Engineer: The target is a PRC-barrel domain-containing protein from a Syntrophomonadaceae bacterium.

Target sequence: MKSRRLIGLPVIDQHRGTMLGRVIDIIISPRLQVEGLLIGGRGGKRFLLMDHLTIGQDAILVNDPRGLKKVKNGEHPTRIKDRMGLLVVDRDGRELGVVSDLVVEPESKAVQGIEISSGLIKDFIDGRSEVPLDRVDNIGQETMVLNSEEGQT

Starting binder: SFDLEKLPPKDQVKFLIKLTLFLGDHFRTLVKAGKASKEELKEVFDLFVASYYLLKAVKKKHGVNISISEVDGEFKFIKDLYAFQ

Analyst: All structures and effects on binding here are a model's best guesses, computed rather than measured.

Engineer: The first mutant is p.Asp25Glu/p.Leu81Tyr. The binder's Asp25, in helix 1, forms a salt bridge with target Arg4, while Leu81, in helix 3, grazes target Ile7 and Gly8. What happens?

Analyst: Predicted affinity decreases sharply, and the binder has no reliable placement. The longer acid may misalign the bridge, or tyrosine may crowd the surface; their effects cannot be separated.

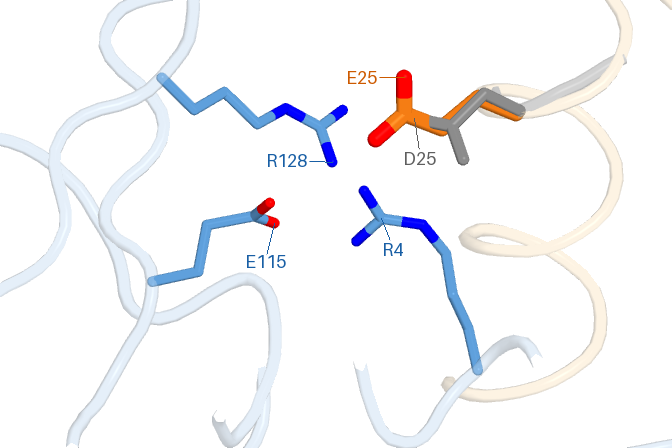
p.Asp25Glu on the earlier pose near target Arg4, Glu115 and Arg128, with the old side chain gray, the new one orange and target residues blue. In every panel, a dashed line is a polar contact in that particular model; the text counts only contacts that most of the models share.

Engineer: What about p.Leu19Met/p.Gly34Glu? Leu19, in helix 1, rests against target Phe124, and the loop residue Gly34 has no lasting contact.

Analyst: There is a large decrease in predicted affinity, with the docking uncertain. Methionine could loosen the packing, or the loop could need glycine's flexibility.

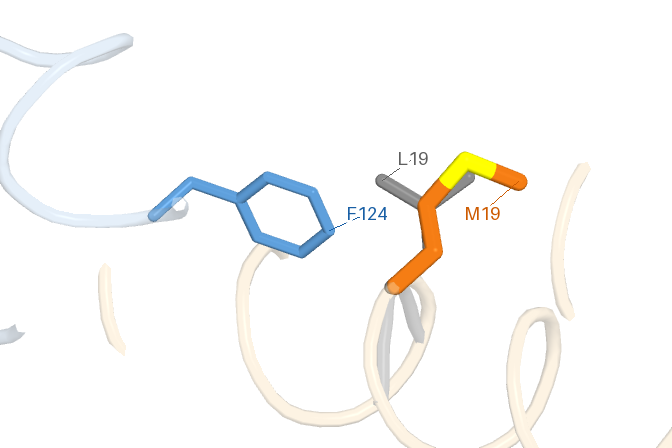
p.Leu19Met overlaid on the earlier pose, beside target Phe124.

Engineer: Suppose p.Leu81Ser alone replaces the leucine that brushes target Ile7 and Gly8.

Analyst: Predicted affinity decreases steeply, and no convincing complex emerges. Such light contact hardly explains that. Perhaps leucine also supports the binder's own helix packing, which a small polar serine would do poorly.

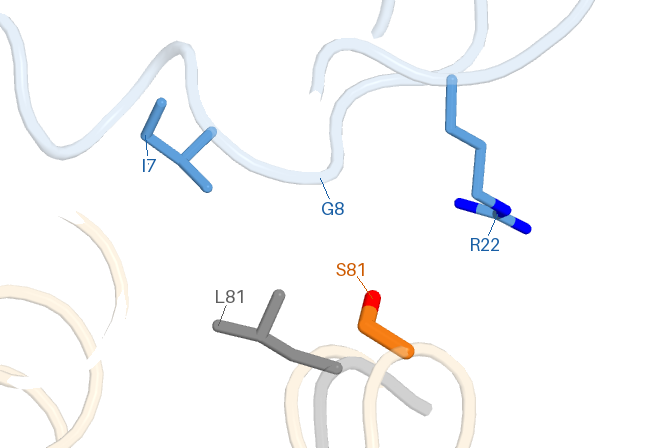
p.Leu81Ser on the earlier pose, with target Ile7, Gly8 and Arg22.

Engineer: In helix 1, Phe22 lies against target Leu120, Asp123 and Phe124. How does p.Phe22Met fare?

Analyst: It brings a large decrease in predicted affinity and leaves the binding arrangement unresolved. Methionine is hydrophobic too, but probably cannot cover this patch as a flat, rigid ring does.

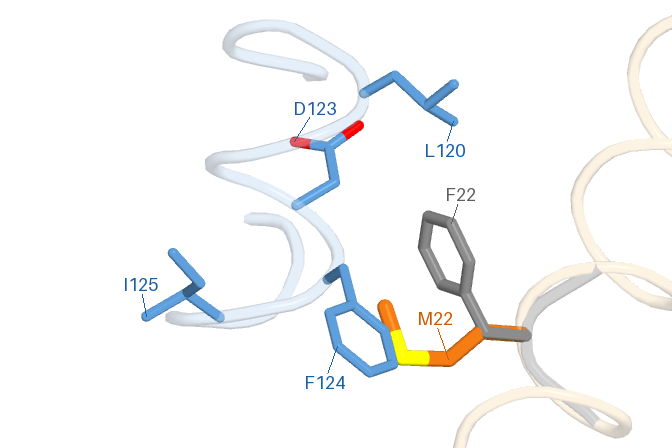
p.Phe22Met on the earlier pose, facing target Leu120, Asp123 and Phe124.

Engineer: And p.Glu74His, at the helix 3 glutamate that forms a salt bridge with target Arg5?

Analyst: Predicted affinity decreases greatly, with no dependable pose. A mostly neutral histidine presumably cannot replace the negative charge opposite that arginine.

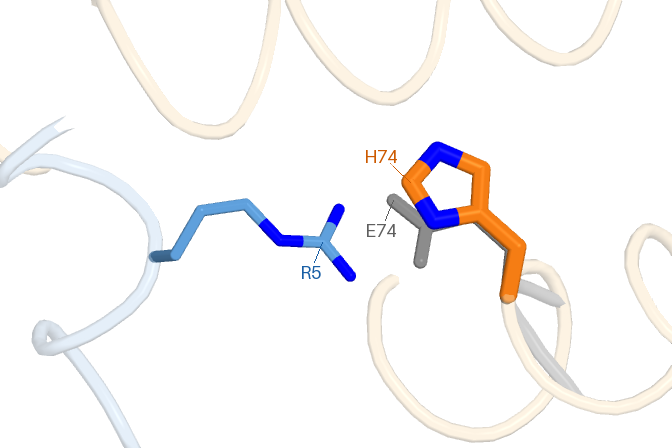
p.Glu74His overlaid on the earlier pose, near target Arg5.

Engineer: Further along helix 3, Phe77 covers target Gly8 and Leu9. What does p.Phe77Thr do?

Analyst: The decrease in predicted affinity is large, and the placement is doubtful. Glycine leaves room for a ring to lie close to the target's strand, and threonine is probably too short to fill it. The starting binder is still the running best.

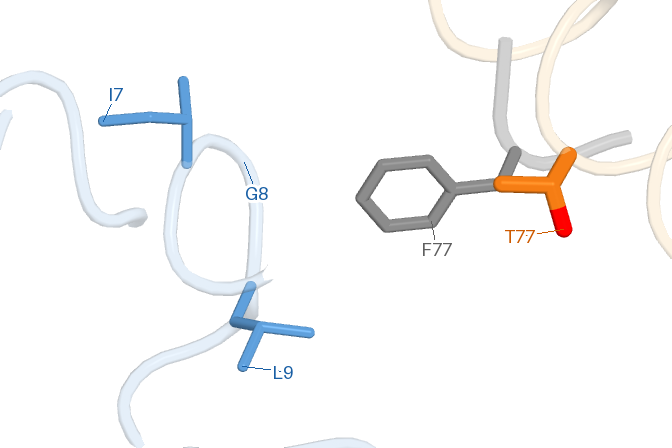
p.Phe77Thr beside target Ile7, Gly8 and Leu9.

Engineer: Take p.Lys32His/p.Ala33Tyr, in helix 1. Lys32 contacts target Arg4, Ile7 and Ile80, hydrogen-bonds to the Ser100 backbone and forms a salt bridge with Asp101. Ala33 skims target Lys81 and Met84.

Analyst: Predicted affinity increases, making this the running best. His32 still contacts target Arg4, Ile7 and Ile80, adds Met84 and hydrogen-bonds to Asp101. Tyr33 also leans on Met84. Better coverage of this partly hydrophobic site may outweigh the lost bridge, though this pair cannot show which mutation helps.

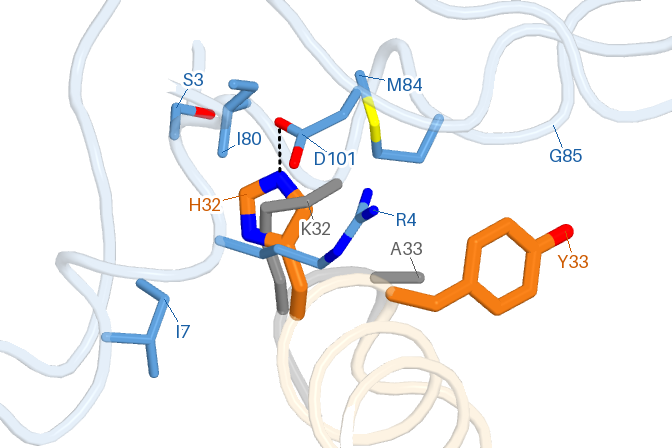
p.Lys32His/p.Ala33Tyr among target Arg4, Ile7, Ile80, Met84 and Asp101.

Engineer: On that background, consider p.Arg28Val/p.Glu74Leu. Arg28, in helix 1, lies against target Arg4 and near the similarly charged Arg5, which is Glu74's partner.

Analyst: Predicted affinity decreases heavily, and the complex is poorly defined. Any relief from charge repulsion seems outweighed by giving up the long side chain, the salt bridge or both.

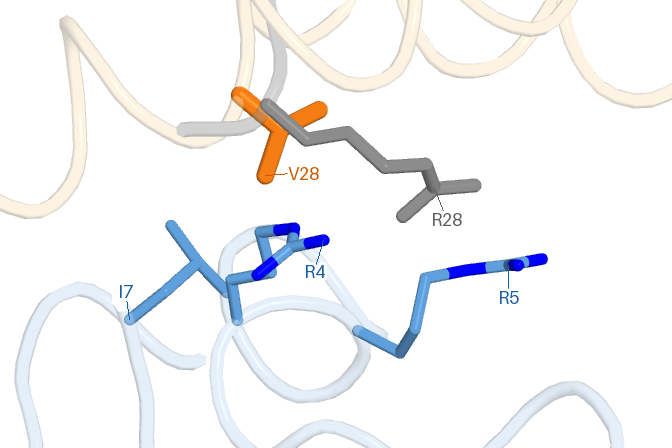
p.Arg28Val near target Arg4, Arg5 and Ile7.

Engineer: Does p.Phe22Leu suit the site where the ring meets target Leu120, Asp123 and Phe124?

Analyst: A large decrease in predicted affinity follows. Leu22 keeps only the contact with target Phe124. Together with the methionine result, this suggests that hydrophobicity is insufficient without the ring's breadth.

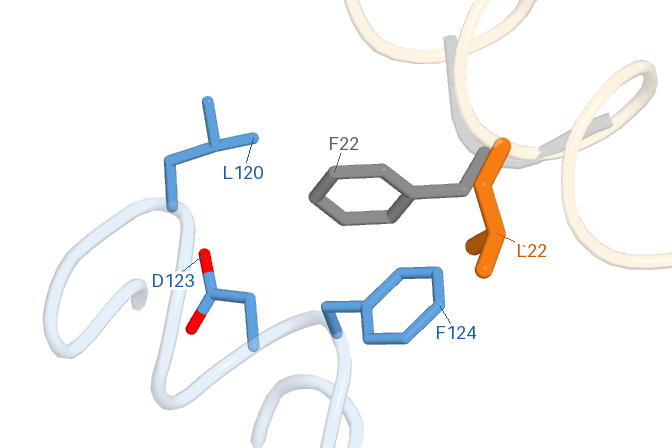
p.Phe22Leu opposite target Leu120, Asp123 and Phe124.

Engineer: What comes of p.Leu19Asp/p.Arg28Tyr, changing the residues that touch target Phe124 and Arg4, respectively?

Analyst: Predicted affinity decreases sharply, without a trustworthy pose. Putting a charge against a hydrophobic ring is plausibly costly, but the tyrosine may contribute too.

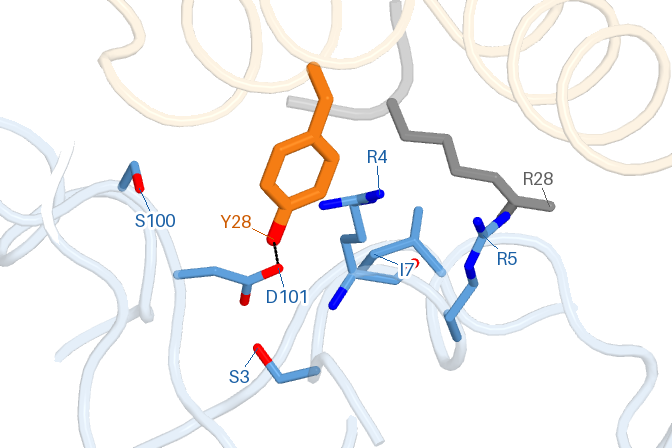
p.Arg28Tyr with target Arg4, Arg5, Ile7 and Asp101.

Engineer: Now p.Lys18Arg/p.Leu81Val. Lys18, in helix 1, packs against target Phe124 and hydrogen-bonds to its backbone. Leu81 lightly touches target Ile7 and Gly8.

Analyst: Here predicted affinity decreases. Arg18 keeps lysine's contacts and adds a hydrogen bond to the backbone of target Ile125, while the binder's Tyr33 gains one to the backbone of target Val99. Val81 touches as lightly as before. These contacts do not explain the loss; valine's weaker helix preference might contribute.

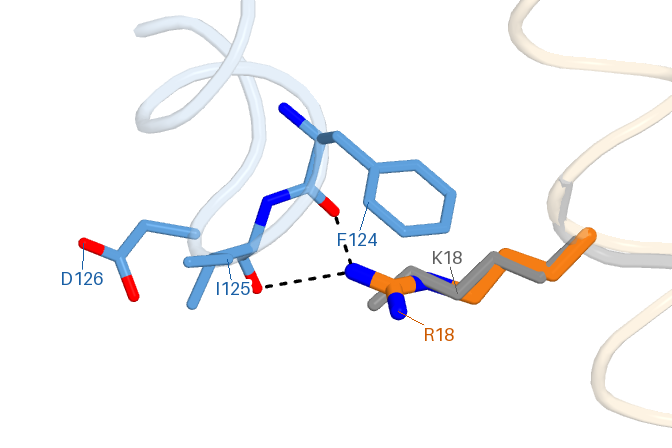
p.Lys18Arg beside target Phe124, Ile125 and Asp126.

Engineer: How about p.Phe22Leu/p.Glu74Met, replacing both the ring on the target's Leu120, Asp123 and Phe124 patch and the acid paired with its Arg5?

Analyst: Predicted affinity decreases greatly, and the docking is unsettled. Leu22 is already costly alone, so methionine's share is unclear.

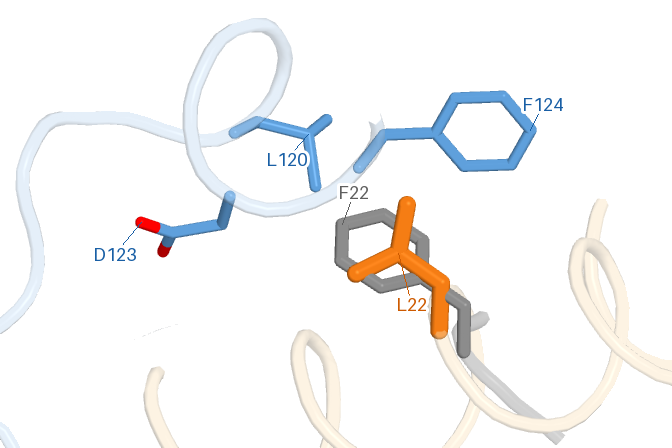
p.Phe22Leu near target Leu120, Asp123 and Phe124.

Engineer: What if p.Glu74Leu is the only change, at that salt bridge to target Arg5?

Analyst: Predicted affinity decreases, though less than when Val28 accompanies it. Leu74 makes no stable target contact, and the binder's Arg28 now packs against Arg5. The missing bridge is the likely cost, and the comparison suggests that Val28 does additional harm.

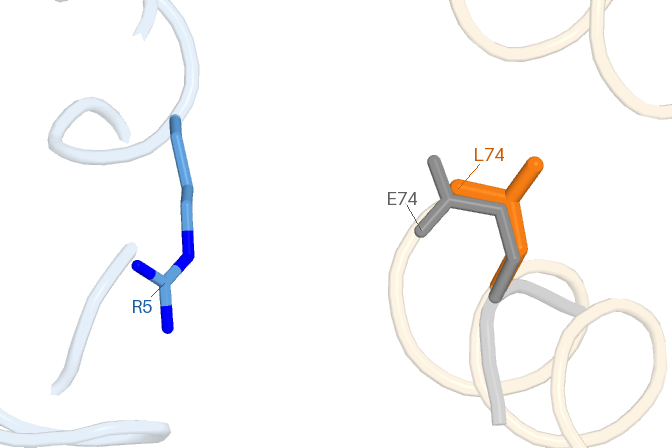
p.Glu74Leu opposite target Arg5.

Engineer: Tyr33 rests on target Met84. What does returning it to alanine with p.Tyr33Ala do?

Analyst: It increases predicted affinity and becomes the running best. Ala33 only brushes target Lys81 and Met84, but the binder's His32 now packs against target Asp101, and its Lys35 regains a hydrogen bond to the Met84 backbone. Tyrosine's bulk may have hindered these neighbors. Only p.Lys32His now differs from the start, so histidine accounts for the earlier gain.

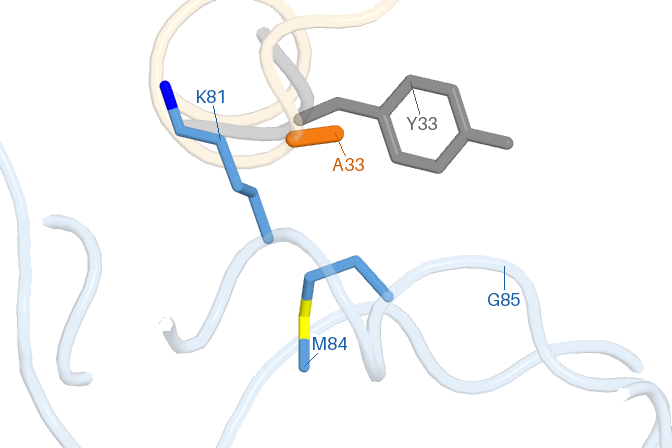
p.Tyr33Ala beside target Lys81, Met84 and Gly85.

Engineer: From there, take p.Phe22Trp/p.Glu74Met. Phe22 still meets target Leu120, Asp123 and Phe124, and Glu74 still pairs with target Arg5.

Analyst: The result is a large decrease in predicted affinity. Trp22 retains target Leu120 and Phe124 but loses Asp123, and Met74 finds no steady partner. The binder's Lys18 loses its hydrogen bond to the Phe124 backbone, while its Thr29 gains one to target Arg4. The larger ring may shift helix 1, but the lost bridge could be enough.

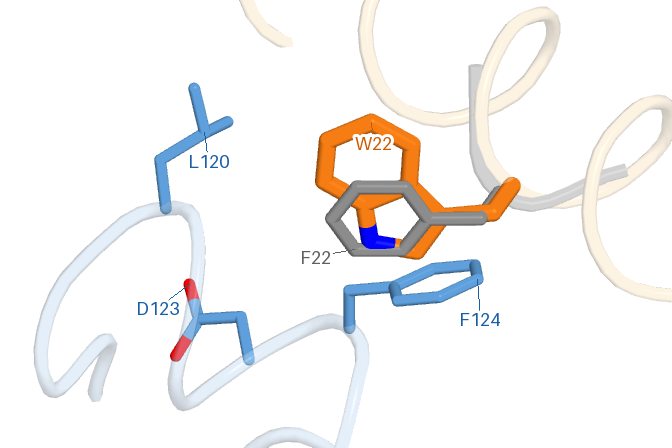
p.Phe22Trp against target Leu120, Asp123 and Phe124.

Engineer: And p.Glu74Met by itself, opposite target Arg5?

Analyst: Predicted affinity again decreases steeply, so the previous loss cannot be pinned on tryptophan. Met74 has no lasting contact, Thr29 again bonds to target Arg4, and the binder's Phe77 loses target Leu9. Histidine, leucine and methionine all lack the negative charge, which probably anchors helix 3.

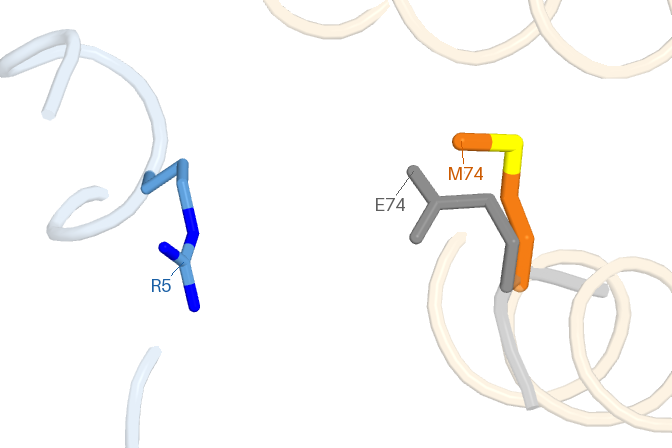
p.Glu74Met near target Arg5.

Engineer: In the binder's loop, Lys35 hydrogen-bonds to the backbone of target Met84. What about p.Lys35Tyr?

Analyst: That decreases predicted affinity. Tyr35 makes no consistent target contact, presumably because a stiff ring cannot reach the backbone as flexible lysine does.

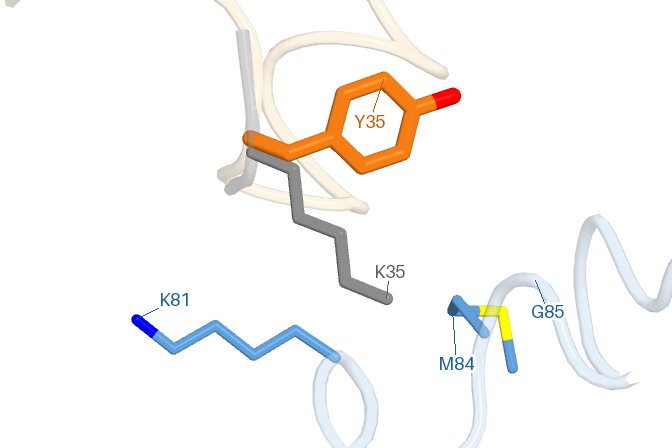
p.Lys35Tyr with target Lys81, Met84 and Gly85.

Engineer: Consider p.His32Leu/p.Gly73Lys. His32 contacts target Arg4, Ile7, Ile80, Met84 and Asp101, with hydrogen bonds to Ser3 and Asp101. Gly73, in helix 3, has no regular target contact.

Analyst: Predicted affinity increases greatly, and this mutant becomes the running best. Leu32 gives up the hydrogen bonds but keeps the packing, while Lys73 forms a salt bridge with target Asp58. Leucine plausibly suits the isoleucines and methionine around it, and lysine may also steady the helix better than glycine. Neither mutation appears alone, so the credit cannot be divided.

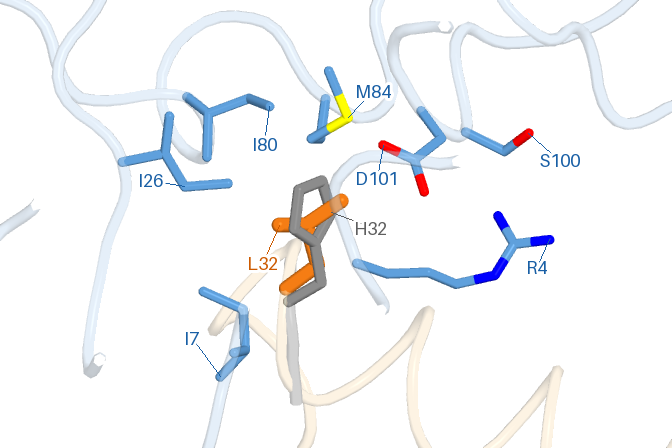
p.His32Leu among target Arg4, Ile7, Ile80, Met84 and Asp101.

Engineer: What does p.Leu19Phe do where leucine meets target Phe124?

Analyst: Predicted affinity is essentially unchanged, so Leu19 stays. Phe19 packs against the same target ring without finding another partner, suggesting that either hydrophobic side chain suffices.

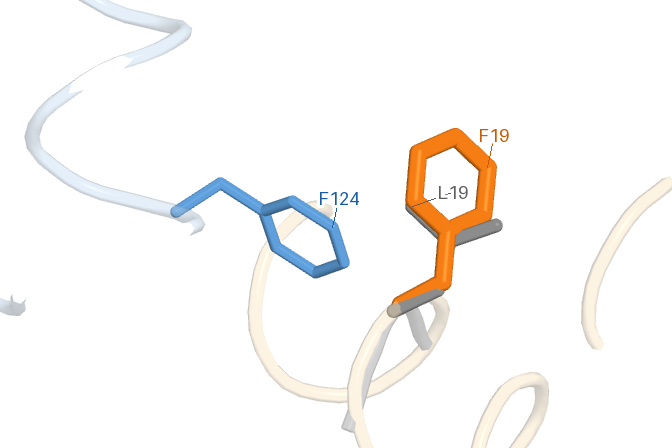
p.Leu19Phe beside target Phe124.

Engineer: Which design is best overall?

Analyst: The one carrying p.Lys32Leu/p.Gly73Lys relative to the start. Its predicted affinity is far higher, and its interface is modelled with confidence.

Final binder: SFDLEKLPPKDQVKFLIKLTLFLGDHFRTLVLAGKASKEELKEVFDLFVASYYLLKAVKKKHGVNISISEVDKEFKFIKDLYAFQ

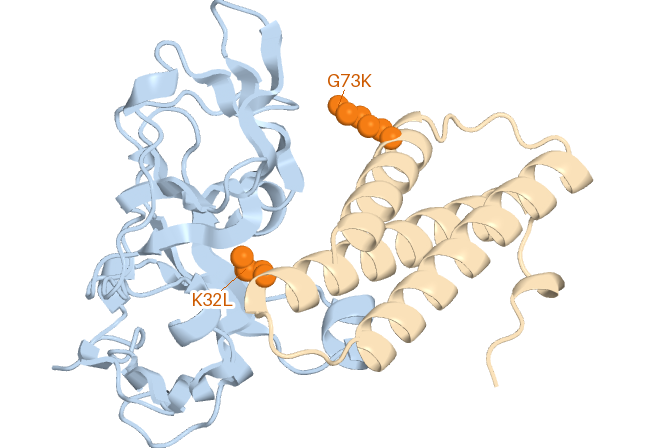
The final complex, with the target pale blue, the binder pale orange and side chains that differ from the start as orange spheres.

Engineer: So what does this target want from a binder?

Analyst: The predictions favor hydrophobic packing flanked by matched charges. On binder helix 1, Phe22 covers the target's Leu120, Asp123 and Phe124 patch, with Phe15, Lys18 and either leucine or phenylalanine at position 19 also meeting Phe124. Binder position 32 does better with histidine than lysine in the site around target Ile7, Ile80 and Met84, and best with leucine when Lys73 accompanies it. Next door, they favor a small Ala33 and a flexible Lys35 that reaches the target's backbone.

On binder helix 3, they favor Phe77 over target Gly8 and Leu9, leucine at position 81, and a negative Glu74 opposite target Arg5. The best design also pairs its Lys73 with target Asp58 and keeps Asp25 and Arg28 against target Arg4, although evidence for those comes only from combined mutations.

The changes to avoid in the binder are replacing the ring at 22 with leucine or methionine, shrinking 77 or 81 to a small polar residue, removing the charge at 74, and placing tyrosine at 33 or 35.